The target is a STAS domain-containing protein from Succinimonas, and the sequence used here may be just one domain of it. The site lies toward its C-terminal end, where a strand runs among helices and loops. The binder is a nanobody of 121 residues.

Target sequence: MDITITENDTHTLMAVSGRIDAITSPDLDAKFNEYHENARKKAAKLPVVLDLSQAEYISSAGLRSVLKMAKTCNAEKNRLLICGIQPLVYEVFRISGFVSILTIVNTREDALAML

Starting nanobody: QVQLQESGGGLVQAGGSLRLSCAASGRGVKIERMGWYRQAPGKERELVATIDKDGSIKYADSVRGRFTIARDNAKNTVYLQMNSLNPEDTAVYYCNAYAKDRLYGIYYAYWGQGTQVTVSS

Folding the sequences together gives this model.
């Protein structure tokens, strides 16, 4: 699993590739927490775009990590947009029943247009 | 599915005004953002204005002060009042909306077919 964080004037892009499972989800948690702590110290409340277009697999542990990210963003009234979810990965989100509380956008381009 | 129906385009003299409207239809539609883009011959499509359901508005610099976007959330309709038109405003104007798909719960972009605006000198 690889994670890339790109910050600019309008948003933070977190791009994730590979598998988000019980082995790798702690790395996702750590990366987001590091970003979030640094952003909080700077008083920078930019929207976060989580791009999952290269994420081929998600487990329940991986989904829990995404939900924690969403909860953290919501608690600080910061937007989290999730985009590019592949069909098989989307089924995990759908079955979990949490689609209604997440902002899921079809593509990165559309997510950026909704900022 | 969301369907967008534009109206109000046409031919107008420089200095004149036009009002575009775009009605969004579709069962159980929650539209987050509506807006207008335009494309002049030989040019890339460009943003003109957007308005969110909470009332947040964005304008392109080229139209700020001349164009006004408004939205009727009850009718899922967006309006673009275009004043002080000049020949450089000549383009096909496209209505755009971002809405959550009822079946999948995913936001998608939707586009109208466009309406021609022609500003003669």
């Amino acid at each position: 699993m690889d994670i890339t964080i790109t910050e600019n004037d309008t948003h933070t892009l977190m791009a994730v590739s590979g598998r988000i499972d019980a082995i790798t989800s702690p790395d996702l948690d750590a990366k987001f927490n590091e970003y979030h702590e640094n952003a909080r110290k700077k008083a920078a409340k930019l929207p976060v775009v989580l791009d999952l277009s290269q994420a081929e697999y998600i487990s329940s542990a991986g989904l829990r990590s995404v939900l924690k990210m969403a909860k953290t963003c919501n608690a600080e009234k910061n937007r989290l947009l999730i985009c590019g979810i592949q069909p098989l990965v989307y089924e995990v989100f759908r079955i979990s029943g949490f689609v209604s509380i997440l902002t899921i956008v079809n593509t990165r381009e559309d997510a950026l247009a909704m900022l | 599915q969301v369907q967008l129906q534009e109206s109000g385009g046409g031919l107008v003299q420089a200095g004149g005004s036009l009002r575009l409207s775009c009605a969004a239809s579709g069962r159980g539609v929650k539209i987050e953002r509506m807006g207008w883009y335009r494309q002049a011959p030989g040019k890339e499509r460009e943003l003109v204005a957007t308005i969110d359901k909470d009332g947040s508005i964005k304008y392109a610099d080229s139209v700020r002060g001349r164009f006004t976007i408004a939205r009727d959330n009850a009718k899922n309709t967006v309006y673009l009042q275009m004043n002080s038109l000049n020949p450089e405003d000549t383009a096909v104007y496209y209505c755009n909306a971002y809405a959550k798909d009822r079946l999948y719960g995913i936001y998608y972009a939707y586009w109208g077919q466009g309406t021609q605006v022609t500003v003669s000198s």

All structures and outcomes here come from computer prediction, not measurement, and real binding may differ. Residues are numbered sequentially along each chain, without an antibody numbering scheme. Every edit is in the binder, and each mutant is built from and compared with the template, the best design so far.

At the start, the binder's CDR3 loop lies along the target strand from Thr103 to Val105 and reaches target Tyr90, Asn106 and the helix bearing Asp110, Ala113 and Met114. CDR1 meets the end of that helix.

Problem: Should Arg33→Ile/Tyr98→Arg/Lys100→Gln/Tyr107→Met be avoided?

Solution: Yes, predicted binding drops sharply, and the model cannot place the binder reliably. In the template, binder Arg33 hydrogen bonds to the target's C-terminal backbone, Tyr98 and Tyr107 rest against target Met114, and Lys100 is peripheral. Isoleucine cannot make arginine's side-chain bonds, and a charge at 98 may suit methionine poorly, but no edit can be blamed individually.

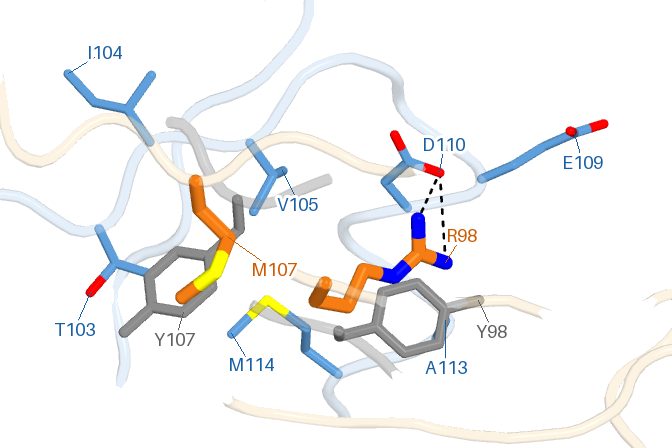
Tyr107→Met and Tyr98→Arg near target Val105, Asp110 and Met114, with old side chains gray, new ones orange and target residues blue. The close-ups each come from a single predicted structure, whose polar contacts are dashed; the description keeps to bonds found in a majority of the models.

Problem: Does Glu32→Leu/Tyr107→Glu/Tyr108→Phe/Ala109→Met help or hurt?

Solution: It is predicted to hurt badly, leaving no dependable pose. Before the edits, binder Glu32 touches target Met114, Tyr108 leans on target Asn106, and Ala109 grazes target Asp110. One plausible culprit is glutamate at 107, which puts a charge where a ring covered target Val105 and Met114.

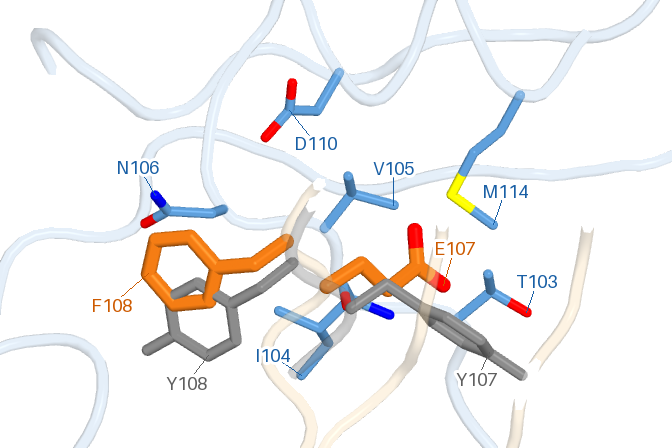
Tyr108→Phe and Tyr107→Glu near target Val105, Asn106 and Met114, with the mutant overlaid on the template's pose.

Problem: Would Tyr104→Asp likely compromise the binder's hold on the target?

Solution: Unlikely; the modelled hold tightens, and this mutant becomes the template. Binder residue 104, in CDR3, keeps its backbone hydrogen bond to target Tyr90 while giving up the packing against it. The large ring seems dispensable, though the contacts do not explain the gain.

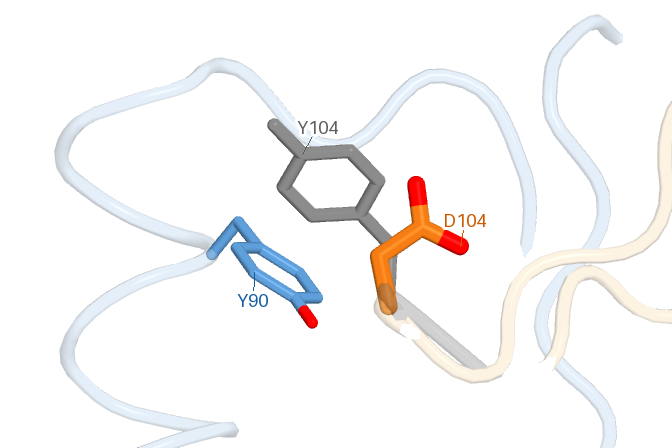
Tyr104→Asp beside target Tyr90.

Problem: Should Ile106→Val/Tyr108→Thr be avoided?

Solution: Yes, expected binding falls steeply, with no trustworthy placement. Binder Ile106 normally fits against target Tyr90, Ile104, Val105 and Asn106, while Tyr108 also covers that asparagine. Both replacements are smaller and may leave this stretch underfilled.

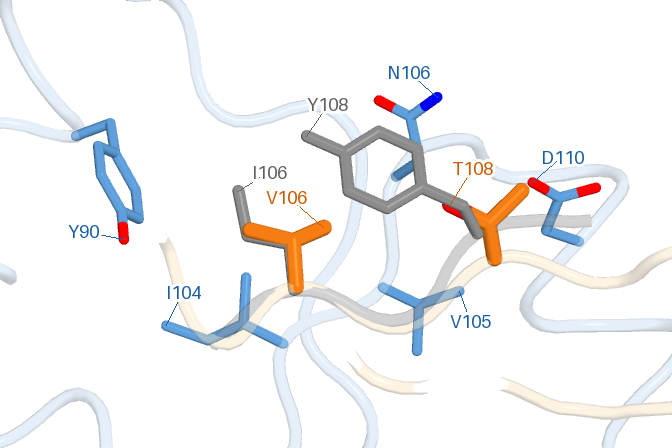
Ile106→Val and Tyr108→Thr near target Tyr90, Ile104, Val105 and Asn106.

Problem: Does Arg33→Phe/Ile106→Phe/Tyr107→Val/Tyr108→Gln help or hurt?

Solution: It hurts greatly in the prediction, and the pose becomes uncertain. The edits remove the arginine that bonds to the target's tail and reshape three consecutive CDR3 residues along the target strand. Adding greasy rings at 33 and 106 evidently does not rescue the combination.

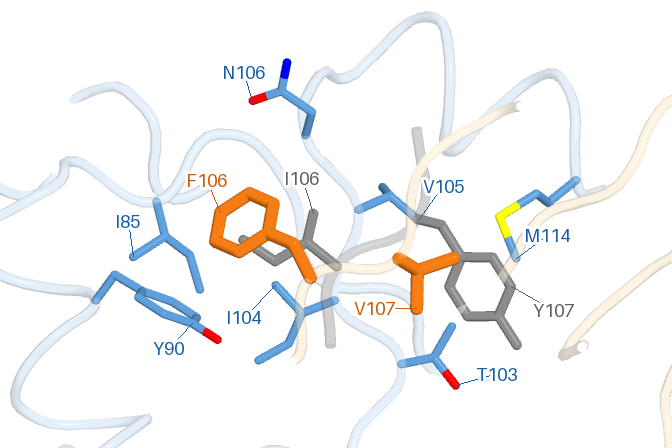
Tyr107→Val and Ile106→Phe near target Tyr90, Ile104, Val105 and Met114.

Problem: Would Arg33→Trp/Tyr98→Ala/Tyr107→Asn/Tyr108→Ser likely compromise the hold?

Solution: Yes, severely, according to the model, which finds no convincing complex. Binder tyrosines that covered target Met114, Val105 and Asn106 give way to small side chains, and Arg33 goes too. Losing so much contact surface is a reasonable explanation.

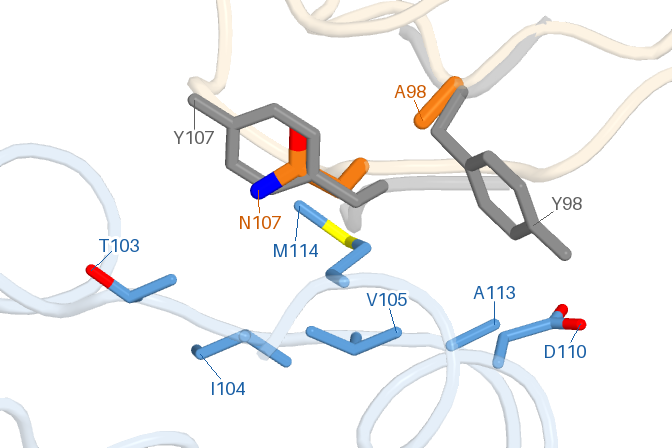
Tyr107→Asn and Tyr98→Ala near target Val105, Ala113 and Met114, with the mutant overlaid on the template's pose.

Problem: Should Tyr98→Phe be avoided?

Solution: On this template, yes; predicted binding drops. Without its hydroxyl, the binder's ring stays on target Ala113 and Met114 but leaves Asp110. Binder Arg33 and Lys58 lose bonds to the backbone of target Leu115, and Arg33 also releases target Ala113. New contacts, from binder Tyr37 to target Ala113 and binder Ala109 to target Asp110, apparently do not compensate.

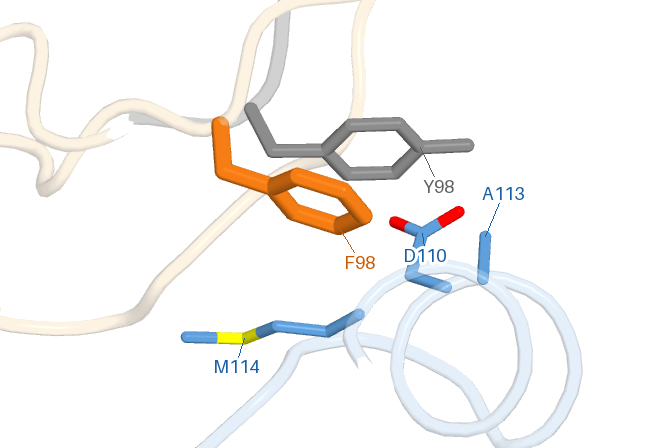
Tyr98→Phe beside target Asp110, Ala113 and Met114.

Problem: Does Tyr107→Leu/Ala109→Arg help or hurt?

Solution: Neither; computed binding is about the same, so the template stays. Binder Leu107 preserves the backbone pairing with target Ile104 and Asn106 and the packing on target Val105 and Met114, but no longer reaches target Thr103. Binder Arg109 forms a salt bridge with target Asp110, while binder Arg33 loses bonds to target Ala113 and Leu115. Gains and losses may cancel.

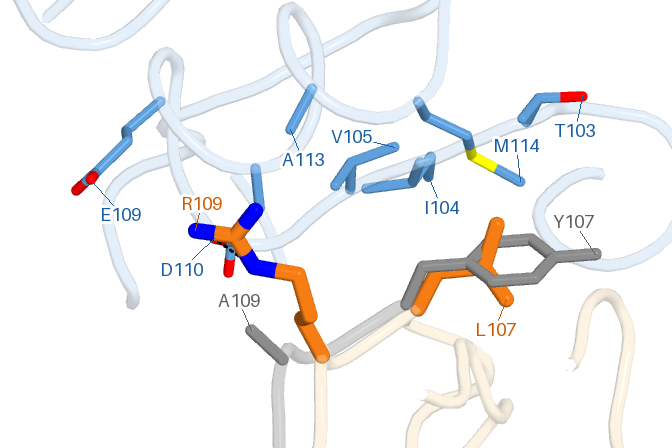
Tyr107→Leu and Ala109→Arg near target Val105, Glu109, Asp110 and Met114.

Problem: Would Tyr98→Phe/Gly105→Gln/Tyr107→Ile/Ala109→Arg likely compromise the hold?

Solution: Unlikely; the predicted hold tightens, and all four edits enter the template. Binder Gln105 packs against target Val99, which glycine only brushed, and its backbone bonds to target Tyr90. Binder Ile107 keeps the strand pairing, Arg109 bridges to target Asp110, and Phe98 spans target Asp110, Ala113 and Met114. The credit cannot be divided, but since Phe98 alone was unfavorable, its value may depend on its neighbors.

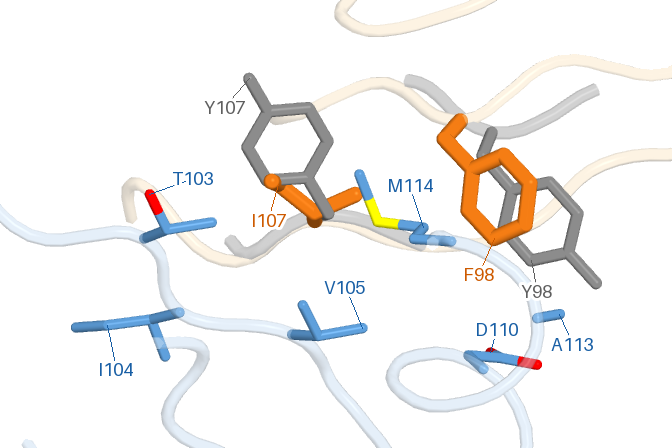
Tyr107→Ile and Tyr98→Phe near target Val105, Asp110, Ala113 and Met114.

Problem: Should Arg33→Gly/Phe98→Tyr/Asp104→Gly/Arg109→Tyr be avoided?

Solution: Yes, modelled binding falls far, and no reliable pose emerges. The binder gives up the arginine that bonds to the backbone of target Met114 and the one that pairs with target Asp110. The glycines may also loosen the loops, including where binder Asp104 rested on target Tyr90.

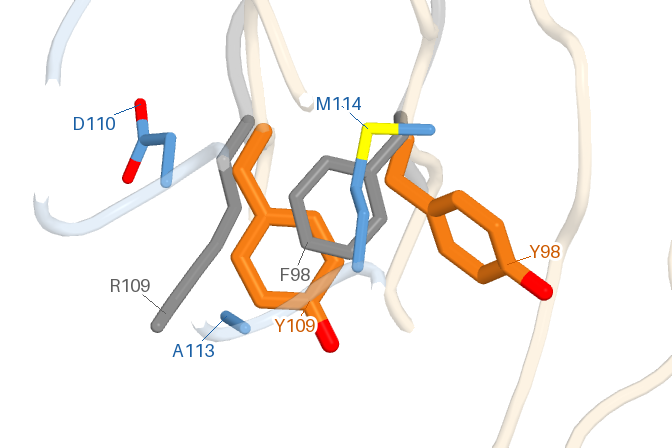
Arg109→Tyr and Phe98→Tyr near target Asp110, Ala113 and Met114, with the mutant overlaid on the template's pose.

Problem: Does Glu32→Tyr/Phe98→Tyr/Leu103→Gln/Asp104→Leu help or hurt?

Solution: It is expected to hurt. Binder Tyr98 adds a hydrogen bond to the backbone of target Asp110, but Tyr32 makes no lasting contact, and position 103 has none before or after. The backbone bond to target Tyr90 passes from binder Gln105 to Leu104. These modest shifts do not clearly account for the decline.

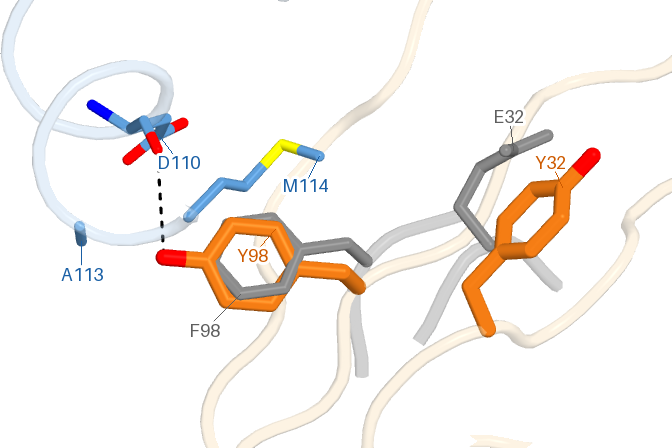
Phe98→Tyr and Glu32→Tyr near target Asp110, Ala113 and Met114.

Problem: Would Glu32→Phe/Asp104→Thr likely compromise the hold?

Solution: Unlikely; the computed hold tightens, and both edits are carried forward. Binder Phe32, in CDR1, packs on target Met114, which glutamate was scarcely reaching. Binder Thr104 takes over the backbone bond to target Tyr90 from Gln105. A nonpolar ring is a natural partner for methionine, though neither edit is tested alone.

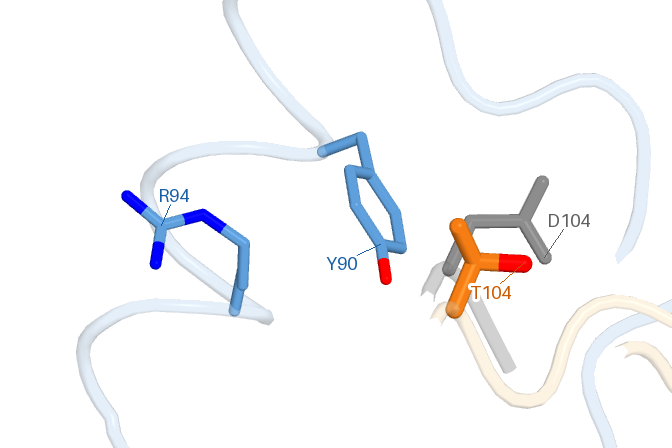
Asp104→Thr near target Tyr90 and Arg94.

Problem: Should Phe98→Leu/Thr104→Ser/Tyr108→His/Arg109→Ile be avoided?

Solution: Yes, predicted binding drops a long way. Binder Ser104 and His108 keep their predecessors' contacts, but Leu98 retains only target Met114, and Phe32 leaves that residue. Binder Ile109 touches target Asp110 and Ala113 yet cannot replace arginine's salt bridges to target Glu109 and Asp110. Poorer coverage of the helix and lost charge pairing may both contribute.

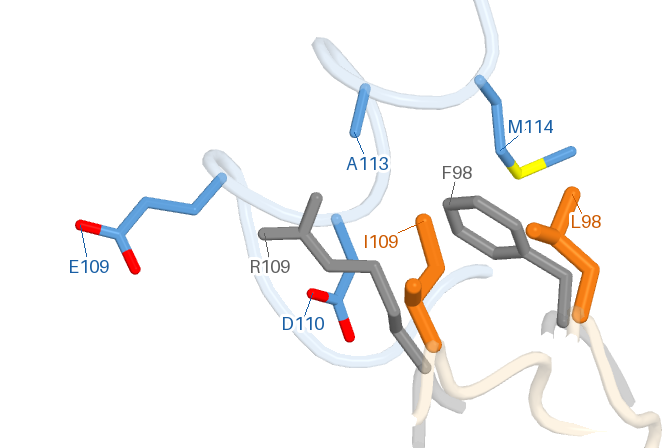
Arg109→Ile and Phe98→Leu near target Glu109, Asp110, Ala113 and Met114.

Problem: Does Phe98→Leu/Ile106→Thr help or hurt?

Solution: It hurts heavily in the model. Binder Leu98 again loses target Asp110 and Ala113. Binder Thr106, smaller and more polar than isoleucine, lies along the target strand but no longer meets target Tyr90. Extra contacts from binder Arg33 and Arg109 to the target helix seem not to make up for this.

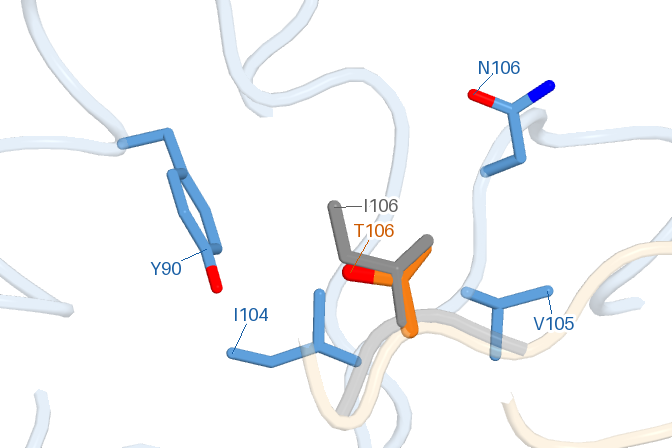
Ile106→Thr beside target Tyr90, Ile104, Val105 and Asn106.

Problem: Would Lys30→Arg/Lys53→Tyr/Gln105→Leu/Ile107→Leu likely compromise the hold?

Solution: Yes, the predicted hold weakens greatly. Binder positions 30 in CDR1 and 53 in CDR2 have no stable target contact either way. Binder Leu105 touches target Ser100 as well as Val99, and Leu107 reproduces isoleucine's contacts. The contacts leave this result unexplained, a reminder that touching more residues need not mean a better design.

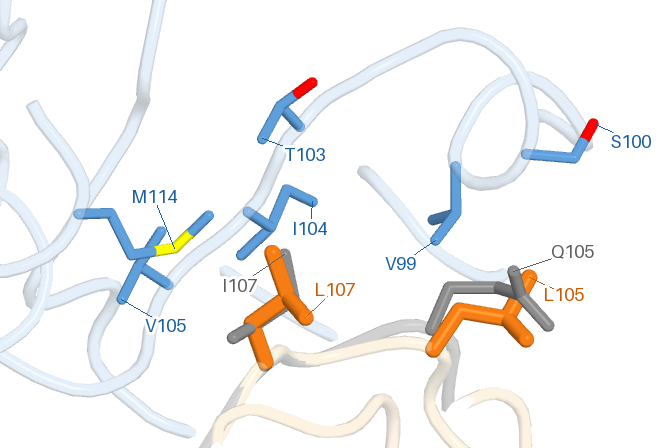
Ile107→Leu and Gln105→Leu near target Val99, Ser100, Val105 and Met114.

Problem: Should Arg33→Leu/Phe98→Tyr/Ile107→Phe/Tyr108→Leu be avoided?

Solution: Yes, expected binding is much lower. Binder Tyr98 gains a hydrogen bond to target Asp110, Phe107 extends to target Thr103, and Leu108 stays on target Asn106. Binder Leu33, however, only skims the helix and cannot bond to the backbone of target Met114. That is the most visible loss, though it may not be the whole cause.

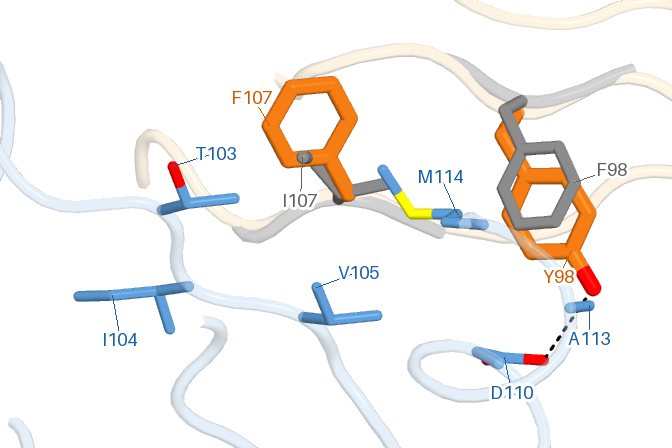
Ile107→Phe and Phe98→Tyr near target Thr103, Val105, Asp110 and Met114.

Problem: Does Phe98→Leu/Ile106→Leu help or hurt?

Solution: It is predicted to hurt a great deal. Binder Leu98 once more covers only target Met114. Binder Leu106 keeps target Tyr90 but trades target Asn106 for Ile104. Both side chains remain hydrophobic, which suggests that shape matters at one or both positions.

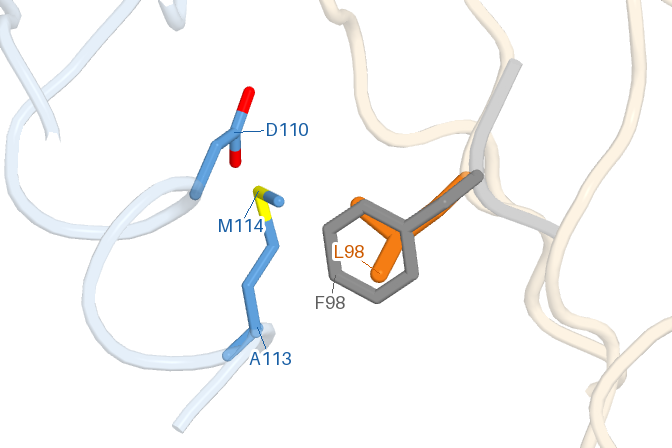
Phe98→Leu beside target Asp110, Ala113 and Met114.

Problem: Would Arg33→Leu/Phe98→Ile likely compromise the hold?

Solution: Yes, the modelled hold weakens. Binder Leu33 packs on target Ala113 but forfeits the bond to the Met114 backbone. Binder Ile98, like leucine, reaches only target Met114, and binder Arg109 loses its salt bridge to target Glu109. An aliphatic side chain at 98 again appears to cover less of the helix than a ring.

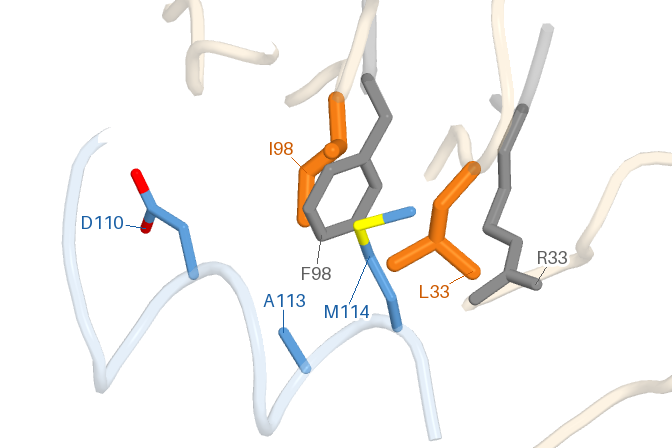
Phe98→Ile and Arg33→Leu near target Asp110, Ala113 and Met114.

The best design overall carries Glu32→Phe/Tyr98→Phe/Tyr104→Thr/Gly105→Gln/Tyr107→Ile/Ala109→Arg relative to the start. It is predicted to bind far better than the starting nanobody, and the model is confident in its interface.

Final nanobody: QVQLQESGGGLVQAGGSLRLSCAASGRGVKIFRMGWYRQAPGKERELVATIDKDGSIKYADSVRGRFTIARDNAKNTVYLQMNSLNPEDTAVYYCNAFAKDRLTQIIYRYWGQGTQVTVSS

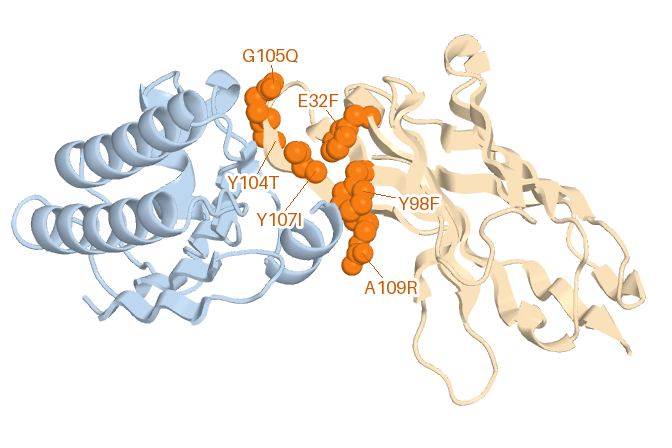
The whole final complex, with the target pale blue, the binder pale orange and the side chains that differ from the start as orange spheres.

For this target, the predictions favor a CDR3 that pairs its backbone at 107 with target Ile104 and Asn106 and lays a hydrophobic side chain, here isoleucine, over target Val105 and Met114. On either side, they favor keeping binder Ile106 against target Tyr90 and Asn106, and binder Tyr108 against target Asn106. Binder position 104 bonds to target Tyr90 through its backbone and does well with a compact polar residue such as threonine or aspartate, while binder Gln105 reaches target Val99.

At the target helix, the predictions favor nonpolar rings around Met114, supplied by binder Phe32 and Phe98, together with binder Arg33 for the Met114 backbone and binder Arg109 for the acidic Glu109 and Asp110. They argue against replacing either arginine, exchanging the ring at 98 for an aliphatic side chain, putting a charged or small polar residue at 107, or altering Ile106 or Tyr108. Most of these preferences come from edits made together, so they are firmer for the combinations than for any one residue.